Researcher: What surface does the binder cover on our target, the YutG/PgpA domain-containing protein from Ligilactobacillus?

Modeller: A largely helical, hydrophobic patch, bordered by loops and several glutamates. Every structure and binding outcome here is computed, not measured.

Researcher: The target sequence, possibly one domain of the protein, is: MTNDIYPDQEVWNYIQAELNKRDISLNEIATHAWEHQRQFNNELTIDEAKMAVRKVLSKREVRNAIMVALAIDNLANAHQLPEPLQTIIAEDNPCFGVDEMLAINGIAQLYGSIAVSNFGYLDVHKSNAAKKLDTAQKNGGQIATMLDDCISAIQACAEGYLAHNLSASDME

The starting minibinder, 81 residues long, is: MPLSRREARLLFFALVDMAREMRRHGFNEHSRQLFRILVELFAHQFKDDRVEELADLIFDPPASDDELDEIARRLYRAIFG

Computed backbone of the complex, before any changes:
Amino acid sequence: MTNDIYPDQEVWNYIQAELNKRDISLNEIATHAWEHQRQFNNELTIDEAKMAVRKVLSKREVRNAIMVALAIDNLANAHQLPEPLQTIIAEDNPCFGVDEMLAINGIAQLYGSIAVSNFGYLDVHKSNAAKKLDTAQKNGGQIATMLDDCISAIQACAEGYLAHNLSASDME
Amino acid sequence: MPLSRREARLLFFALVDMAREMRRHGFNEHSRQLFRILVELFAHQFKDDRVEELADLIFDPPASDDELDEIARRLYRAIFG
């Protein structure tokens, strides 16, 4: 798509606003990535982790996947999805794996098998920003079924980037 | 409407850009399923006979980026005015 019809800045602003409504910031995602990766590289800085998250989100395919996730979650919150999809998303039903399909195929696989493996670890251990969304939904809060996995996938990609490319040249 | 005008507009651009990626890298089954869900949700929200044209753009995009962009601009104007 040409730059003259794709609203890159408006998409970025919309995603930031929607994450902020859910008390999620990109810096928080970066902090979790930094905390996990510093055990393998004690010279890793938080600014490098923030840059890695920004690099992941600079890809339109990543932002497109997040837009899709937000659309589905927002429709589920409004009870406007067709059945059985409404029930699957609203109850966070794992039997169809729609949320994981978007997170893996839309985001994590862009950064290869290491990012997919990182996502699997984060999905099991939930020591990231996605835990906050998962807990809120389980306590009767806003549906974040699709977005939850996207947050984990973004962190997984940023960690994969940091693990493979620890050079200052990517910060330029 | 279930999606705001702003949300629908941004989703439209996401769908068109994902169609371009499918043309470039080939179609995989998961992307096809996801796009089908989104096109159906998008079409149900808008009272516009252009749902078939949007589906055609997404699932059978033209080979040329310029042609894809031209069709997308025409559909955007027709749907959102």
């Amino acid at each position: 798509m040409t730059n003259d019809i794709y609203p890159d800045q408006e998409v970025w602003n919309y995603i930031q606003a929607e994450l902020n409504k859910r008390d999620i910031s990109l810096n928080e995602i970066a902090t979790h990535a930094w905390e996990h990766q510093r055990q393998f590289n004690n010279e890793l800085t938080i600014d490098e982790a923030k840059m890695a998250v920004r690099k992941v989100l600079s890809k339109r395919e990543v932002r497109n996947a997040i837009m899709v996730a937000l659309a589905i979650d927002n429709l589920a919150n409004a009870h406007q999805l067709p059945e059985p999809l409404q029930t699957i998303i609203a109850e966070d039903n794992p039997c169809f794996g729609v949320d994981e399909m978007l997170a893996i195929n839309g985001i994590a696989q862009l950064y290869g098998s290491i990012a997919v493996s990182n996502f699997g670890y984060l999905d099991v251990h939930k020591s990231n920003a996605a835990k906050k969304l998962d807990t809120a939904q389980k306590n009767g809060g806003q549906i974040a079924t699709m977005l939850d996995d996207c947050i984990s996938a973004i962190q997984a990609c940023a960690e994969g980037y940091l693990a493979h490319n620890l050079s200052a040249s990517d910060m330029e | 409407m279930p999606l705001s005008r702003r949300e629908a507009r941004l989703l439209f651009f996401a769908l068109v850009d994902m169609a371009r990626e499918m043309r470039r890298h080939g179609f995989n089954e998961h992307s096809r399923q996801l796009f089908r869900i989104l096109v159906e949700l998008f079409a149900h929200q808008f009272k516009d006979d252009r749902v078939e044209e949007l589906a055609d753009l997404i699932f059978d995009p033209p080979a040329s980026d310029d042609e894809l962009d031209e069709i997308a601009r025409r559909l955007y104007r027709a749907i959102f005015g």

Is Arg6Leu + Leu11Gly + Arg20Lys deleterious to binding?

Modeller: Yes, it is predicted to be deleterious relative to the parent, meaning the best design so far. In the binder's first helix, Arg6 forms a salt bridge with target Glu10 and rests on Tyr14, Leu11 meets target Ala71, and Arg20 has no steady partner. The new design cannot be placed reliably, so blaming lost charge pairing or packing is only an inference.

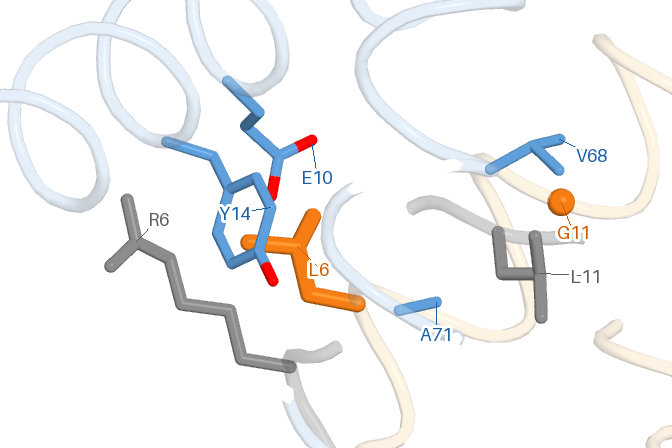
Arg6Leu + Leu11Gly, with old side chains gray, new ones orange, and target Glu10, Tyr14, Val68 and Ala71 blue. Throughout, dashed lines are the polar contacts of just the one model drawn; some don't hold up in repeat predictions, and the text doesn't count them.

Researcher: Does His25Arg + His44Tyr bind more strongly than the parent?

Modeller: Yes, stronger binding is predicted, and this becomes the parent. Neither histidine has a steady contact. In a shifted pose, Arg25 hydrogen-bonds to the backbone of target Asn105, while Tyr44, in the second helix, lies against target loop residues Gln80, Leu81 and Pro82. The longer reach of either could explain the gain.

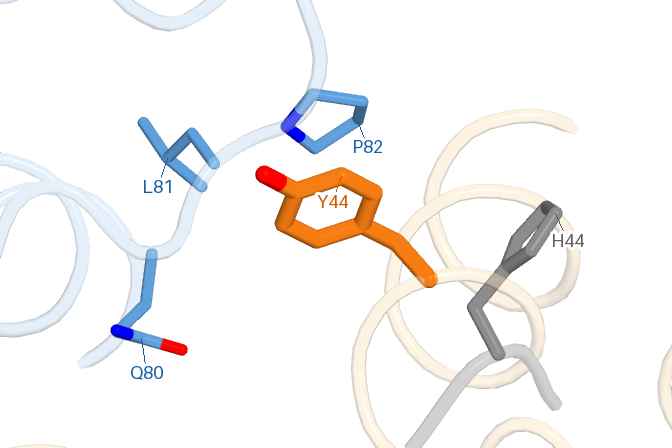
His44Tyr beside target Gln80, Leu81 and Pro82.

Researcher: Say what Leu68Ser does to the interaction.

Modeller: It greatly loosens the modelled interaction. Neither side chain at this fourth-helix position steadily touches the target, so contacts don't explain it. Perhaps leucine supports the binder's own fold.

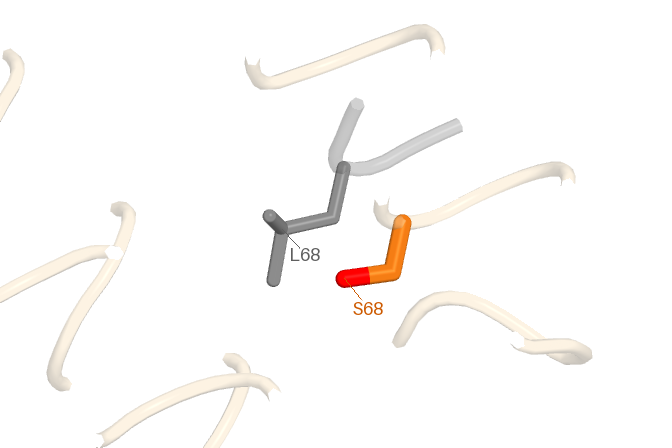
Leu68Ser, with no target residue near enough to draw.

Researcher: Does Phe27Val make the association less stable?

Modeller: Yes, the predicted association is less stable. Phe27, in a binder loop, grazes target Asn105 and Gln109, and valine loses that touch. The pose shifts: binder Asp17 gains a salt bridge to target Arg60, but Arg6 loses its own, and packing on target Val11 and Val68 is reduced. The ring may help seat the binder.

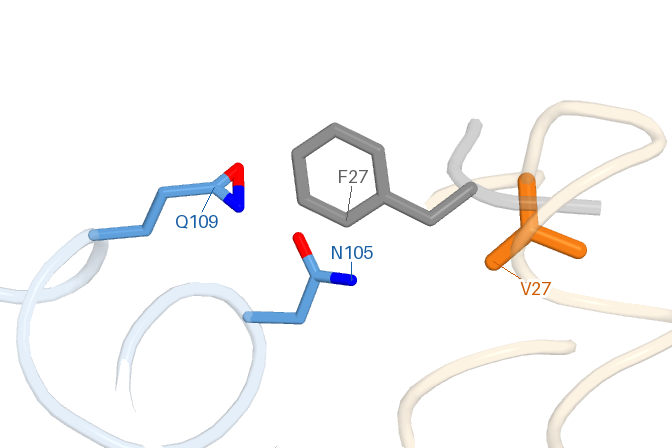
Phe27Val beside target Asn105 and Gln109.

Researcher: What's the verdict on Leu3Val + Arg6Pro + Tyr44Ile?

Modeller: Very unfavourable, with much weaker predicted binding. In the parent, these positions meet target Leu75, Glu10 and the loop around Leu81, respectively. No trustworthy pose emerges afterwards. Proline removes a charge and may distort the helix, but the shorter side chains could also matter.

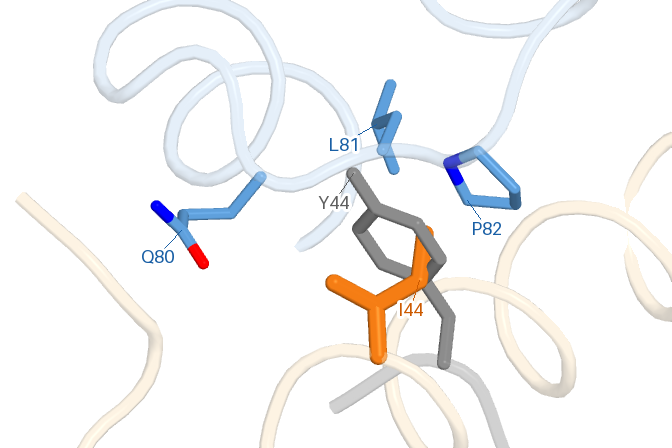
Tyr44Ile laid onto the parent's pose, beside target Gln80, Leu81 and Pro82.

Researcher: Is Arg6Glu + Phe13Ala + Glu40Asp deleterious?

Modeller: Yes, severely so in the prediction. Glu6 puts a negative charge near target Glu10, plausibly turning attraction into repulsion. Ala13 keeps target Tyr6 and Pro7 but loses Ile5, and Asp40 gives up a faint contact with target Pro82. Their effects can't be separated.

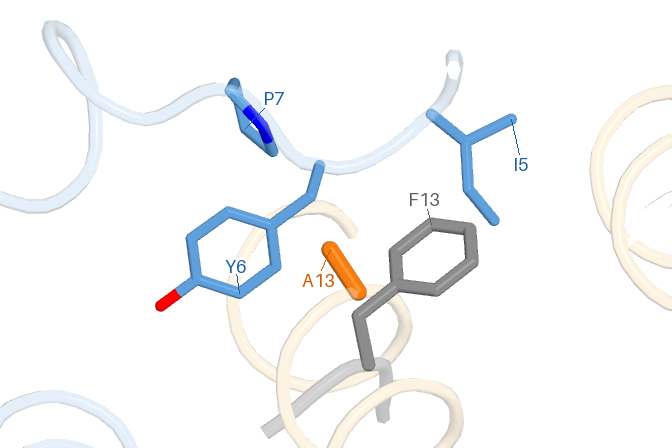
Phe13Ala beside target Ile5, Tyr6 and Pro7.

Researcher: Does Leu41Met + Tyr44Arg + Gln45Leu bring stronger binding?

Modeller: No, predicted binding weakens. Along the second helix, Met41 adds target Leu81 and Pro82 to its Leu75 contact, and Leu45 settles against Leu75, which glutamine only brushes. Arg44, however, merely skims Pro82. Losing tyrosine's broad contact with that target loop may outweigh the gains.

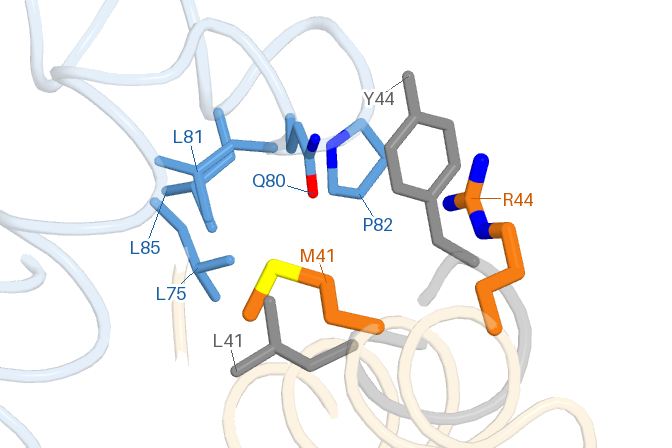
Leu41Met + Tyr44Arg beside target Leu75, Gln80, Leu81, Pro82 and Leu85.

Researcher: What does Ala14Ile + His30Leu + Gln33Met do to the interaction?

Modeller: It is expected to loosen it greatly. In the parent, Ala14 fits against target Asn64 and Met67, His30 touches target Met101 and hydrogen-bonds to Asn105, and Gln33 grazes target Phe96 and Met101. The new pose is uncertain, so crowding by the bulkier Ile14 is only a possibility.

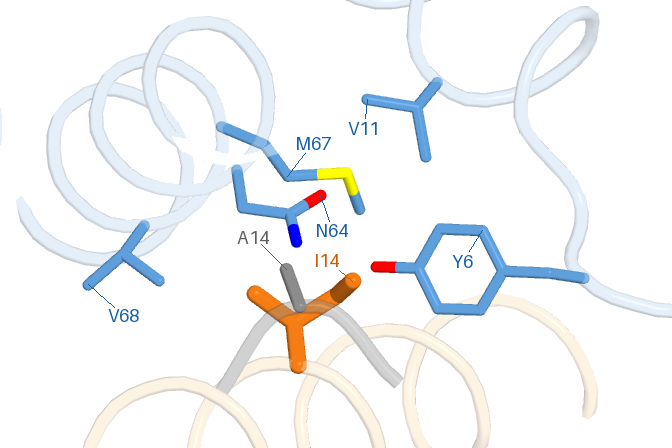
Ala14Ile among target Tyr6, Val11, Asn64, Met67 and Val68.

Researcher: Does Met1Ser + Phe13Ile + Leu41Ile destabilize the association?

Modeller: No, the computed association becomes more stable, making this the parent. Ser1 drops glancing contacts with target Asn74 and Ala78. Ile13 keeps target Tyr6 and Pro7 without Ile5, suggesting that contact is dispensable. Ile41 reaches target Leu81 as well as Leu75, a plausible hydrophobic gain, though no replacement is tested alone.

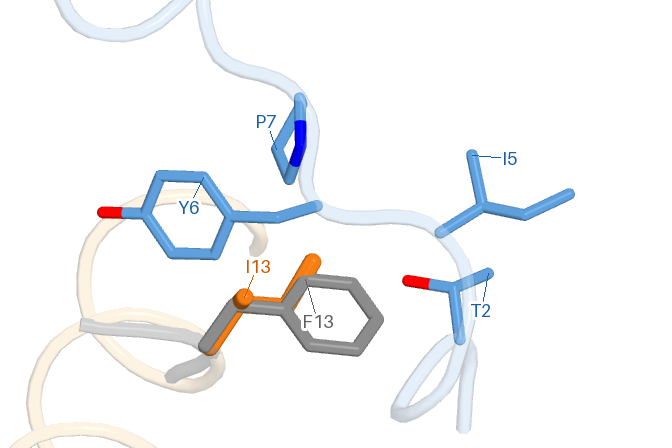
Phe13Ile beside target Thr2, Ile5, Tyr6 and Pro7.

Researcher: What's the verdict on Glu7Lys + Arg25Lys + Ile37Val?

Modeller: Unfavourable, with far weaker binding predicted. The parent's Glu7 lies on target Tyr14 near Glu18, Arg25 bonds to the backbone of target Asn105, and Ile37 meets target Val98. Lys7 might seem suited to that acidic neighbour, while the other replacements shorten contacting side chains. Without a dependable pose, the cause stays open.

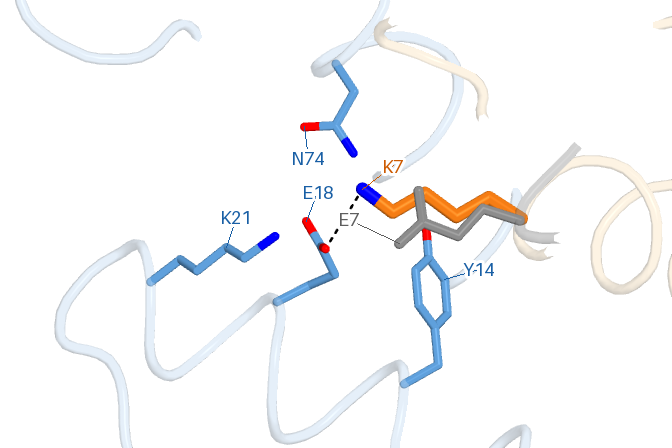
Glu7Lys beside target Tyr14, Glu18, Lys21 and Asn74.

Researcher: Is Leu11Phe deleterious to binding?

Modeller: No, it is predicted to be advantageous, and it is carried forward. Phenylalanine keeps leucine's contacts with target Val68 and Ala71 and adds Ile72, so the larger ring probably fills this hydrophobic patch better. Binder Phe27 also settles onto target Asn105.

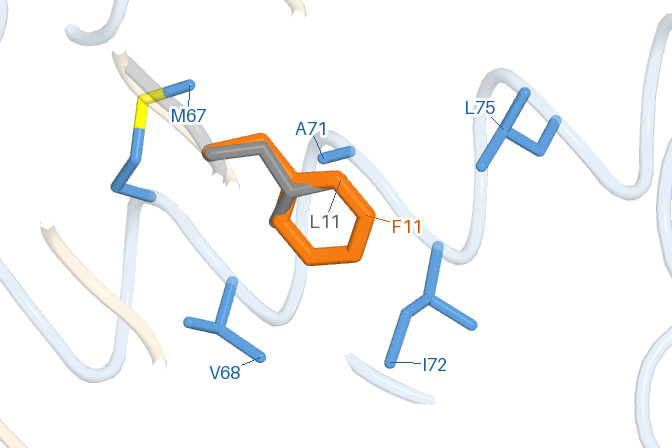
Leu11Phe among target Met67, Val68, Ala71, Ile72 and Leu75.

Researcher: Does Phe27Val + His30Met give stronger binding than this parent?

Modeller: No, modelled binding weakens. Val27 loses the packing on target Asn105, while Met30 still touches target Met101 and Asn105 but lacks histidine's hydrogen bond. Valine is already unfavourable alone in an earlier parent, so methionine's share is unclear.

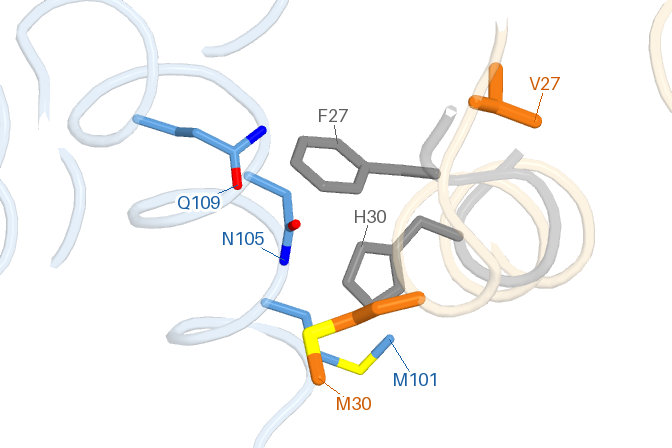
His30Met + Phe27Val beside target Met101, Asn105 and Gln109.

Researcher: Say what Glu7Asn + Arg20Leu + Glu40Arg does to the interaction.

Modeller: Nothing notable; the predicted interaction holds, and the parent stays. Asn7 still rests on target Tyr14, Leu20 loses a marginal contact with target Asn3, and Arg40 trades a light touch on target Pro82 for a hydrogen bond to the Glu83 backbone. These positions may be tolerant, or the effects may cancel.

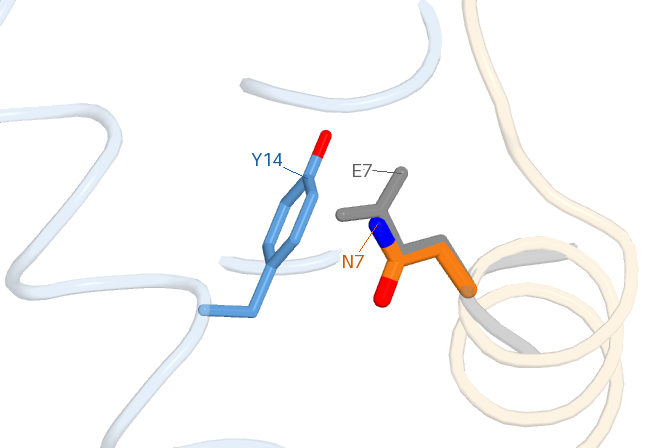
Glu7Asn beside target Tyr14.

Researcher: Does Leu3Met + Ala14Gln + Glu21Gly make the association less stable?

Modeller: Yes, far less stable in the prediction. Met3 keeps target Leu75 but loses Tyr14 and Ala71. Gln14 hydrogen-bonds to target Tyr6 but leaves Asn64, while binder Phe11 loses target Ile72, hinting that the extra bulk disturbs nearby packing. Gly21 removes a like-charge contact with target Glu61, but glycine may also weaken the helix.

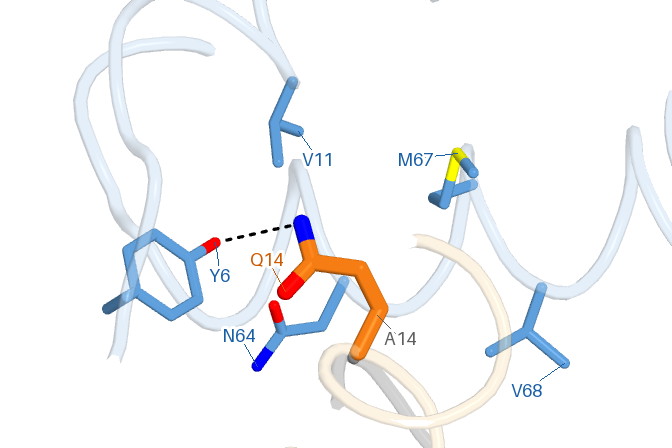
Ala14Gln among target Tyr6, Val11, Asn64, Met67 and Val68.

Researcher: What's the verdict on Pro62Asn + Arg73Glu + Arg74Glu?

Modeller: Favourable: predicted binding improves, and all three are kept. None of the old side chains steadily contacts the target, nor do Asn62 and Glu74. Glu73, in the fourth helix, now lies against target Met1 and hydrogen-bonds to Thr2. That may secure the target's N-terminus, although the other replacements could contribute indirectly.

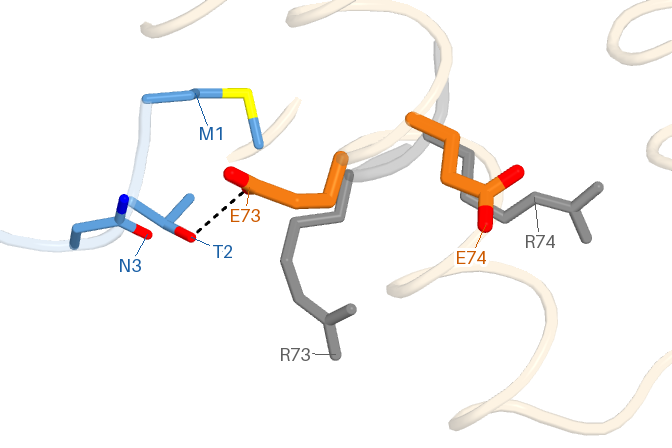
Arg73Glu + Arg74Glu beside target Met1, Thr2 and Asn3.

Researcher: Which design is best overall?

Modeller: That one, carrying Met1Ser + Leu11Phe + Phe13Ile + His25Arg + Leu41Ile + His44Tyr + Pro62Asn + Arg73Glu + Arg74Glu. It is predicted to bind far better than the start, with a confidently modelled interface.

Its sequence is: SPLSRREARLFFIALVDMAREMRRRGFNEHSRQLFRILVEIFAYQFKDDRVEELADLIFDPNASDDELDEIAEELYRAIFG

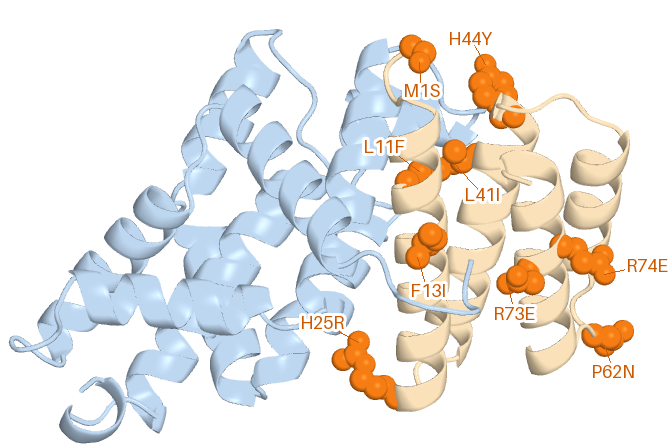
The whole final complex, with the target pale blue, the binder pale orange, and side chains that differ from the start as orange spheres.

Researcher: What does this target want from a binder?

Modeller: The predictions favour hydrophobic coverage with polar anchors around it. Single replacements support aromatic rings at binder position 11, against target Val68, Ala71 and Ile72, and at position 27, beside target Asn105. They also support keeping binder Leu68, away from the interface.

Combined replacements give less certain support to Tyr44 and Ile41 around target Leu81, Ile13 on target Tyr6 and Pro7, and a small Ala14 against target Asn64 and Met67. The favoured polar anchors are Arg6 opposite target Glu10, Arg25 at the backbone of target Asn105, and Glu73 at target Thr2.

The predictions argue against shrinking the rings at binder positions 27 and 44, enlarging position 14, removing the positive charge at position 6, or putting glycine or proline into the first helix. An added contact seems to help little when established packing is lost along with it.